Interviewer: The target is a tyrosine protein phosphatase from Sulfitobacter: MPERFLIAADLPGQLTIMPCPTGEDLPDQFETFAQAGITRIISMLAPDEAALLGVASEAALCAKAGMVFENHPIVDFGLPDETAFRRLVIQIADHLHSGAHVAIHCRAGIGRSGMVASAVLIRLGQTPEQAIEQVSTGRGVSIPDTIEQRQFILNFEK

The starting binder is: SRERIIRRIAANLDFMPMFARRVRHFKRLVAEYRAKRRENRESGRATPAEERQTAEDLAFLEALLRNYQMLLRRYHRRLIALIREYLA

Predicted starting complex, target first:
């Protein structure tokens, strides 16, 4: 069913990245996420991107399944606003320490999701290089999607 | 049901054009960085640190190209399997 990639579980909570849920049976997919223990879904999609991918109603789908939804858009192949990004990373780390299972997605679950997941691991004490390696291993492919995104992770300070 | 299989085919097709565009994108970047390395070597103007950085960037771009080639092949195989299931 929907692909999910566990990134971190040596915490009270768990961190997952995934591609954008897509296709038909979206309510069933979101119920599956909830049944797997996911309590919070964070989308990096821009609003027009979410509409194009058929998930404009993602907030309602999450609410129906009993999950919290947040949207923190980053343009595909782009970089975030640094202040807003740091705040998001701190919030995710706090949720993980509180026992939440957080799932982060963008379109492919590689670039933008890899950047956020890597920054969360750095916040939790890893070096940037260790974070990239752990996220890449968990995703099964190298992350993120651009040289600029990679450099952003390498320069990220907890 | 056949309706469910058709919906899965459609979902699979949502990703394949994006993966194909990313393959083309990274092919262009890899070619660009290979040319940049040749130019640096021929001109002698790049410092050792700059050459190391360009080599690292090229290796990373090559890994990204392999990522998306693999994802496109995986989705192509899944599409074929779904079509076979639909026709059975």
């Amino acid at each position: 069913m929907p692909e999910r990639f566990l990134i971190a579980a040596d915490l009270p909570g768990q961190l997952t990245i995934m591609p954008c849920p897509t296709g038909e049976d979206l309510p069933d997919q979101f119920e599956t996420f909830a049944q797997a223990g996911i309590t919070r879904i964070i989308s990096m999609l821009a609003p027009d991107e979410a509409a194009l991918l058929g998930v404009a109603s993602e907030a309602a789908l999450c609410a129906k399944a009993g999950m919290v939804f947040e949207n923190h858009p980053i343009v595909d192949f782009g970089l975030p606003d640094e202040t807003a990004f740091r705040r998001l990373v701190i919030q995710i780390a706090d949720h993980l320490h509180s026992g939440a299972h957080v799932a982060i997605h963008c379109r492919a679950g590689i670039g933008r999701s890899g950047m956020v997941a890597s920054a969360v691991l750095i916040r939790l004490g890893q070096t940037p290089e260790q974070a990239i390696e752990q996220v890449s291993t968990g995703r099964g492919v190298s992350i993120p999607d651009t040289i600029e995104q990679r450099q952003f992770i390498l320069n990220f300070e907890k | 049901s056949r309706e469910r299989i058709i919906r899965r085919i459609a979902a699979n097709l949502d990703f394949m054009p994006m993966f194909a565009r990313r393959v083309r994108h990274f092919k262009r970047l890899v070619a660009e960085y290979r040319a940049k390395r040749r130019e640096n070597r021929e001109s002698g103007r790049a410092t050792p640190a700059e050459e190391r950085q360009t080599a690292e960037d090229l290796a990373f771009l090559e890994a990204l190209l392999r990522n998306y080639q693999m994802l496109l092949r995986r989705y192509h195989r899944r599409l074929i399997a779904l079509i076979r299931e639909y026709l059975a």

Designer: Every structure and binding outcome here is computed, not measured.

Interviewer: Would Asp14→Glu with Phe60→Trp give me a better binder?

Designer: No, a far worse one is predicted. In the starting binder, Asp14 on helix 1 hydrogen-bonds to the target's Thr22, and Phe60 on helix 2 rests against its Pro144, Thr146, Ile147 and Arg150. This candidate cannot be placed reliably on the target, so crowding by the larger side chains is only a guess.

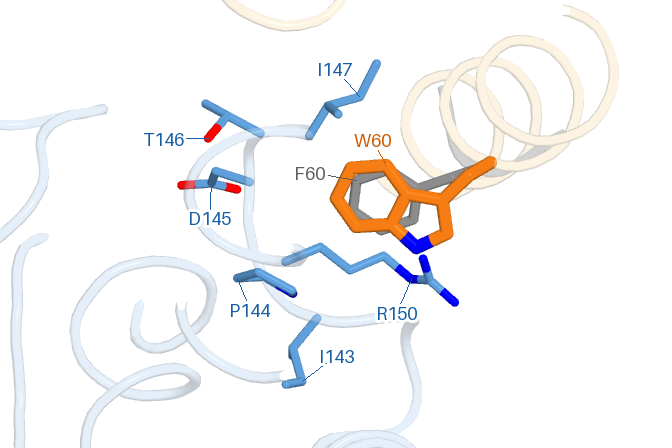
Phe60→Trp, old side chain gray and new orange, with target residues including Pro144, Ile147 and Arg150 in blue. Only one of the repeated predictions is pictured each time, with dashes for its possible hydrogen bonds; the discussion ignores those that don't recur across predictions.

Interviewer: Is the binder worse after Met18→Phe and Ala63→Ser?

Designer: No, it is predicted to bind better, and both substitutions carry forward. On helix 1, Phe18 lies against the target's Arg107 and Ala108 as methionine did, and a rigid ring may suit that surface better. Position 63 still only grazes the target's Ser142, and the binder's Asp14 loses its hydrogen bond. Neither substitution can be credited alone.

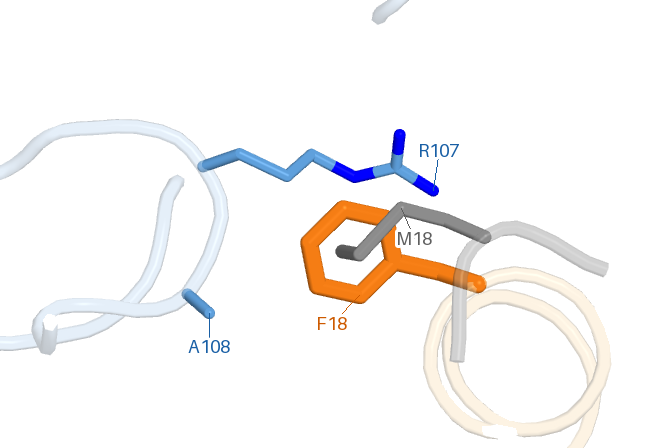
Met18→Phe beside the target's Arg107 and Ala108.

Interviewer: How does Tyr68→His with Arg78→Asn fare against the best design so far?

Designer: It fares worse in the prediction. On helix 2, Tyr68 leans on the target's Ile110 and hydrogen-bonds to its Asp145, which the shorter histidine hardly reaches. Asn78 also gives up arginine's salt bridge to the target's Glu3. Either loss could matter.

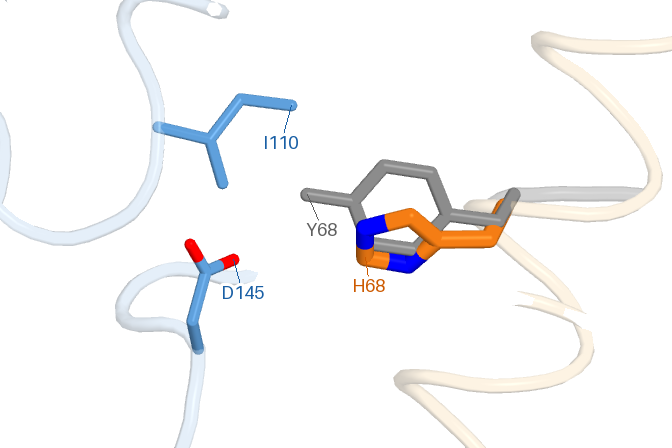
Tyr68→His with the target's Ile110 and Asp145.

Interviewer: Would ordering Asn67→Gln with Tyr68→Phe get me a better binder?

Designer: No, a worse one is expected. Gln67 keeps asparagine's contacts with the target's Val141 and Ser142, including a hydrogen bond. Phe68 retains the ring contacts but has no hydroxyl to offer the target's Asp145. That suggests the hydroxyl matters, though the longer glutamine may share the blame.

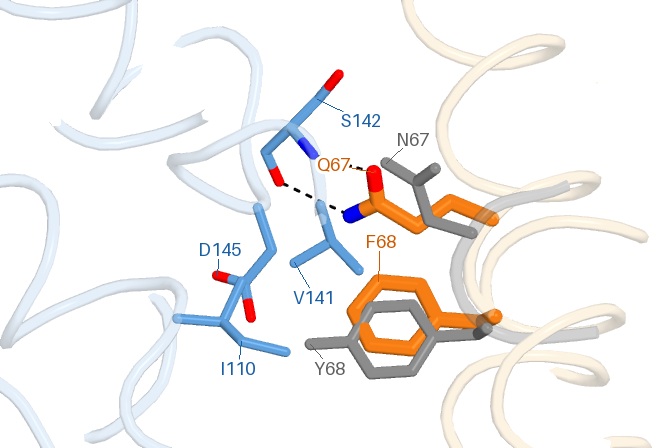
Asn67→Gln and Tyr68→Phe near the target's Ile110, Val141, Ser142 and Asp145.

Interviewer: Is binding worse after Phe18→Tyr and Asp57→Val?

Designer: Yes, far worse, as modelled. Tyr18 still meets the target's Arg107 and Ala108, and Val57 on helix 2 still meets its Ile147. Elsewhere, the binder's His25 leaves the target's Phe77, and the binder's Tyr75 loses a hydrogen bond to the target's Glu3, so the damage may be indirect.

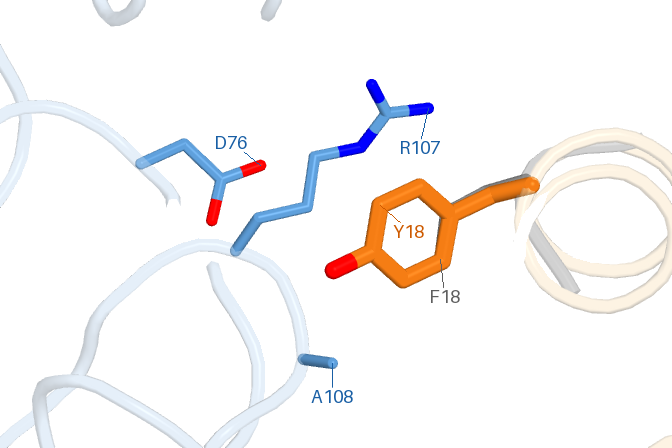
Phe18→Tyr beside the target's Asp76, Arg107 and Ala108.

Interviewer: How does the candidate with Asp57→Met and Leu61→Ile fare?

Designer: Its predicted binding is much worse. Both positions touch the target's Ile147 before and after, so the contacts don't explain the drop.

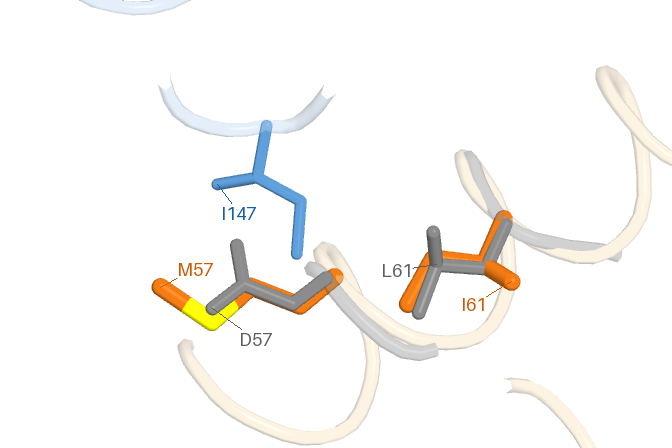
Asp57→Met and Leu61→Ile around the target's Ile147.

Interviewer: Would Asn67→Tyr with Arg78→Lys improve on what I have?

Designer: No, the prediction is far worse. Tyr67 trades the target's Ser142 for its Ile110 and Arg139, hydrogen-bonding to the latter, while Lys78 drops the salt bridge to the target's Glu3. The whole binder shifts, perhaps to accommodate the bulky ring, and its Phe15 leaves the target's Pro19.

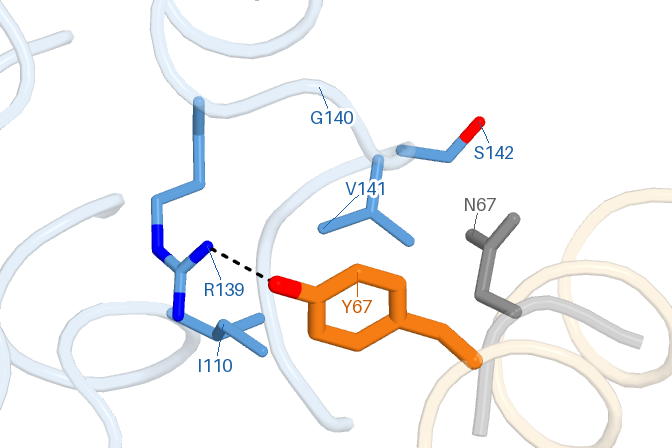
Asn67→Tyr among the target's Ile110, Arg139, Val141 and Ser142.

Interviewer: Do Asp57→Gln and Phe60→Val make a worse binder?

Designer: Yes, much worse by computation. Gln57 stays against the target's Ile147, but Val60 reaches only its Arg150, abandoning Pro144, Thr146 and Ile147. Valine is probably too small to cover the patch that phenylalanine spans.

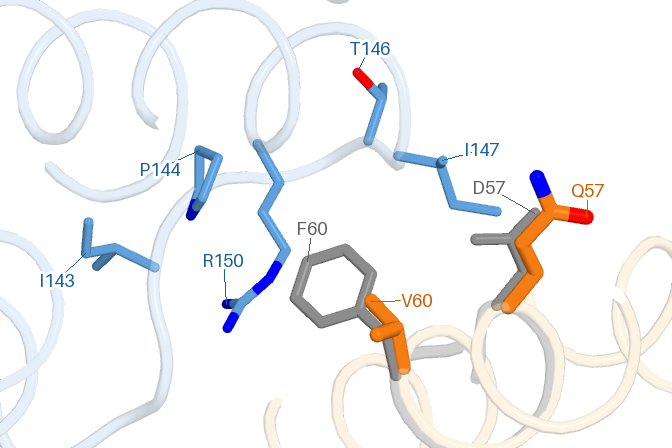
Phe60→Val and Asp57→Gln with the target's Pro144, Thr146, Ile147 and Arg150.

Interviewer: How does His25→Leu with Asn67→Met compare?

Designer: It is predicted to fare far worse. His25 rests on the target's Phe77, and Asn67 hydrogen-bonds to its Ser142. The replacements remove a ring and a polar amide, but with no trustworthy placement for this candidate, I can't say which matters.

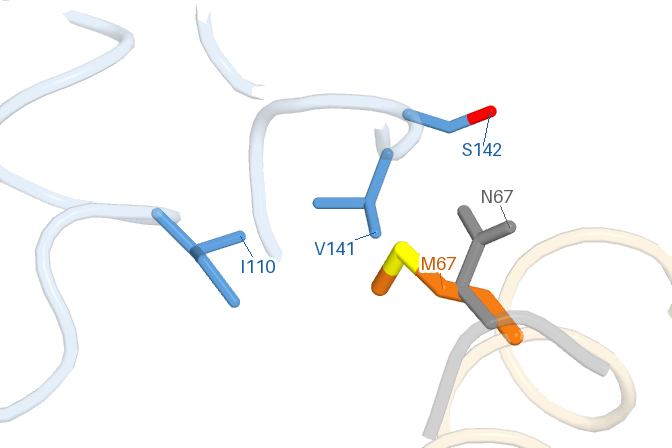
Asn67→Met near the target's Ile110, Val141 and Ser142.

Interviewer: Would Ile6→Arg with Pro17→Ala give me a better binder?

Designer: Yes, a better one is predicted, and it becomes the best design so far. Neither position makes lasting contact with the target, before or after, though the binder's Arg7 moves its packing from the target's Asp25 to Glu24. Proline disrupts helices and alanine favors them, so a steadier helix 1 is plausible, but unproven.

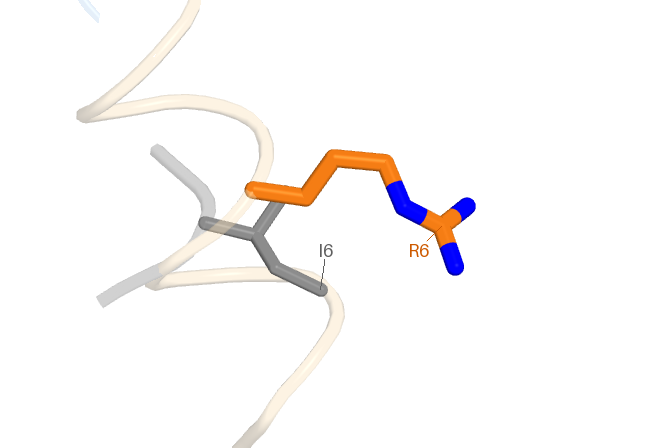
Ile6→Arg, with the old binder laid onto the new pose and no target residue near enough to draw.

Interviewer: Is the binder worse after Ala11→Gln and Arg78→Lys?

Designer: Yes, it is expected to bind worse. Ala11 only brushes the target's Thr22, whereas glutamine hydrogen-bonds to that backbone and touches neighboring Gly23. Lys78 forms a salt bridge with the target's Glu3, which Arg78 just skims in the best design so far. These added contacts leave the decline unexplained.

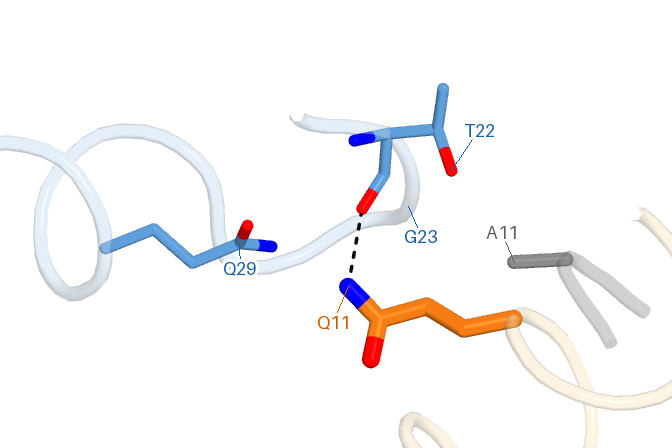
Ala11→Gln beside the target's Thr22, Gly23 and Gln29.

Interviewer: How do Arg8→Glu and Phe15→Ile fare?

Designer: Worse, as modelled. Phe15 on helix 1 lies against the target's Pro19 and Arg107, while isoleucine only grazes Arg107. Lost packing is a likely cause. Position 8 has no stable contact either way, though reversing its charge could contribute.

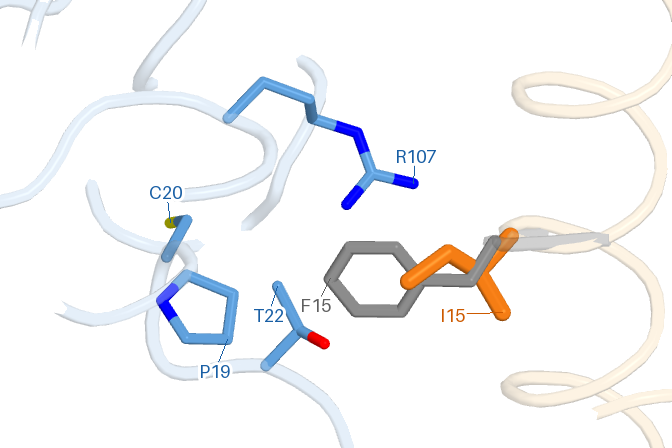
Phe15→Ile with the target's Pro19, Cys20, Thr22 and Arg107.

Interviewer: Would ordering Phe26→Tyr with Asn67→Ser get me a better binder?

Designer: Yes, predicted binding improves, and both substitutions are kept. Phe26 on helix 1 scarcely reaches the target's Phe77 and Asp145, but tyrosine's hydroxyl allows hydrogen bonds to Asp145's side chain and backbone. The smaller Ser67 keeps contact with the target's Val141 and the bond to its Ser142 backbone, and the binder's Ser63 now bonds to Ser142 too. Together they seem to satisfy this loop's polar groups better.

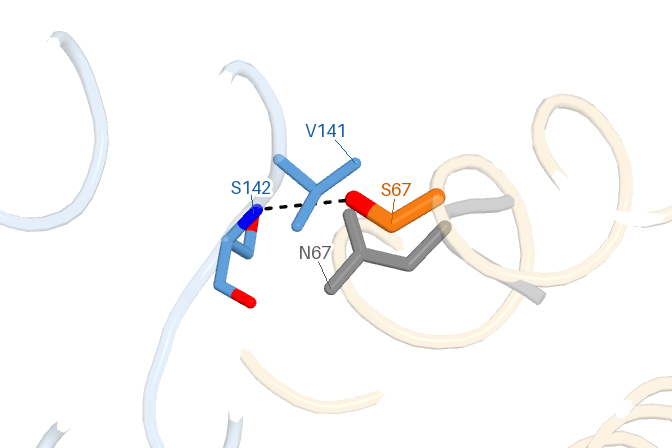
Asn67→Ser beside the target's Val141 and Ser142.

Interviewer: Is binding worse with Tyr68→Glu and Leu71→Pro?

Designer: Yes, far worse in the prediction. Glu68 loses tyrosine's hold on the target's Ile110 and Asp145, and that aspartate may repel it. Pro71 touches the target's Val141 as leucine did, but probably distorts helix 2. The binder's Arg22 also loses its salt bridge to the target's Asp76.

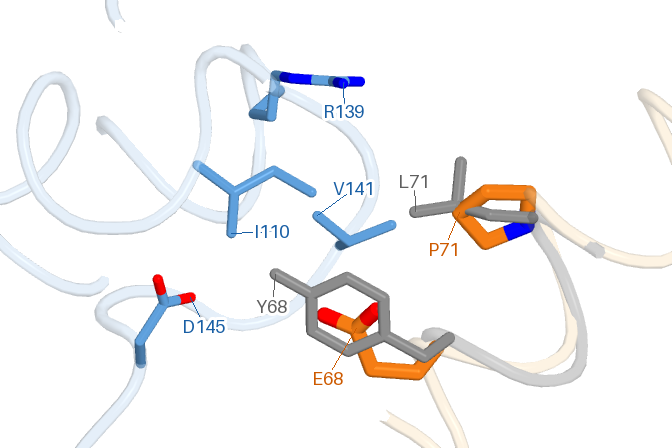
Leu71→Pro and Tyr68→Glu near the target's Ile110, Arg139, Val141 and Asp145.

Interviewer: How does Arg22→Asn with Leu61→Phe fare?

Designer: Much worse, by computation. Arg22 on helix 1 pairs with the target's Asp76 and Asp145 and lies against its Phe77, while Leu61 meets its Ile147. Short, neutral asparagine cannot form those salt bridges, and phenylalanine may crowd its site. With no dependable structure for this complex, that remains inference.

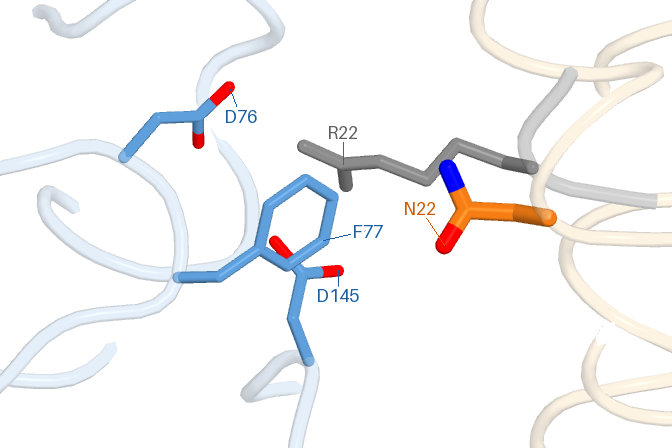
Arg22→Asn with the target's Asp76, Phe77 and Asp145.

Interviewer: Would Tyr26→Met with Ser67→Asn beat the best design so far?

Designer: No, it is predicted to be far worse. Met26 loses the hydrogen bonds to the target's Asp145 and hardly touches it, while Asn67 regains its earlier contacts with the target's Val141 and Ser142. That points toward Tyr26 being valuable, although the two positions again change together.

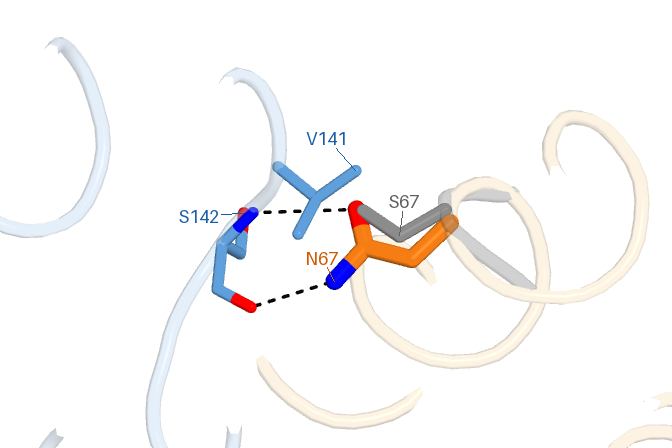
Ser67→Asn beside the target's Val141 and Ser142.

Interviewer: Is the binder worse after Arg22→Trp and Tyr68→Asn?

Designer: Yes, its modelled binding is worse. Trp22 lies against the target's Phe77 and Asp145 but lacks arginine's salt bridges, and Asn68 loses tyrosine's contacts with the target's Ile110 and Asp145. Ring packing seems not to replace those polar partners.

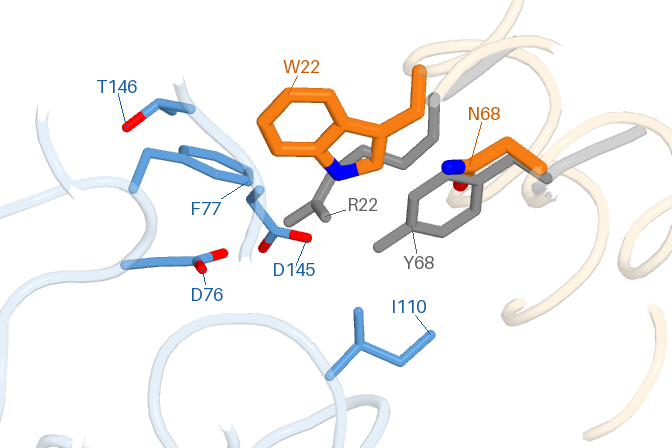
Arg22→Trp and Tyr68→Asn among the target's Asp76, Phe77, Ile110 and Asp145.

Interviewer: Which design is best overall?

Designer: The one combining Ile6→Arg, Pro17→Ala, Met18→Phe, Phe26→Tyr, Ala63→Ser and Asn67→Ser. It is predicted to bind far better than the start, with a confidently modelled interface: SRERIRRRIAANLDFMAFFARRVRHYKRLVAEYRAKRRENRESGRATPAEERQTAEDLAFLESLLRSYQMLLRRYHRRLIALIREYLA

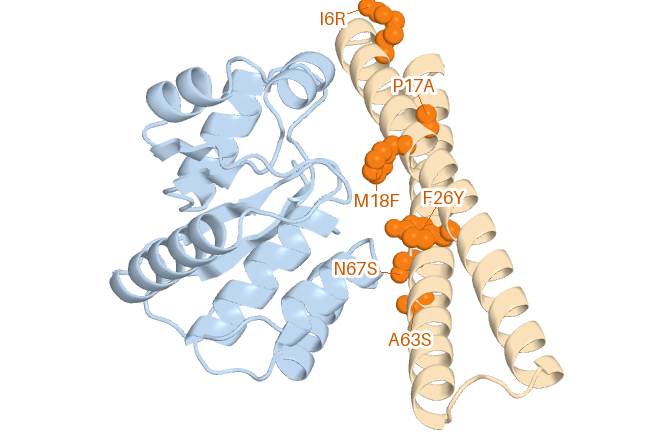
The final complex, target pale blue and binder pale orange, with side chains that differ from the start as orange spheres.

Interviewer: What does this target want from a binder?

Designer: The predictions favor surrounding the target's Asp145 with polar partners: the binder's Arg22, which also bridges to the target's Asp76, and tyrosine hydroxyls at 26 and 68. They favor phenylalanines at binder positions 15, 18 and 60, covering the target's Pro19, its Arg107 and Ala108, and its patch around Ile147. Small serines at 63 and 67 suit the target's Ser142, and Arg6 with Ala17 helps without direct contact.

They also favor keeping the binder's Asp57 and Leu61, since every candidate changing either fares far worse. They disfavor long or bulky side chains at 67, valine or tryptophan at 60, proline within the helices, and removing Asp145's partners. Because the substitutions come in pairs, each single-position preference is an inference.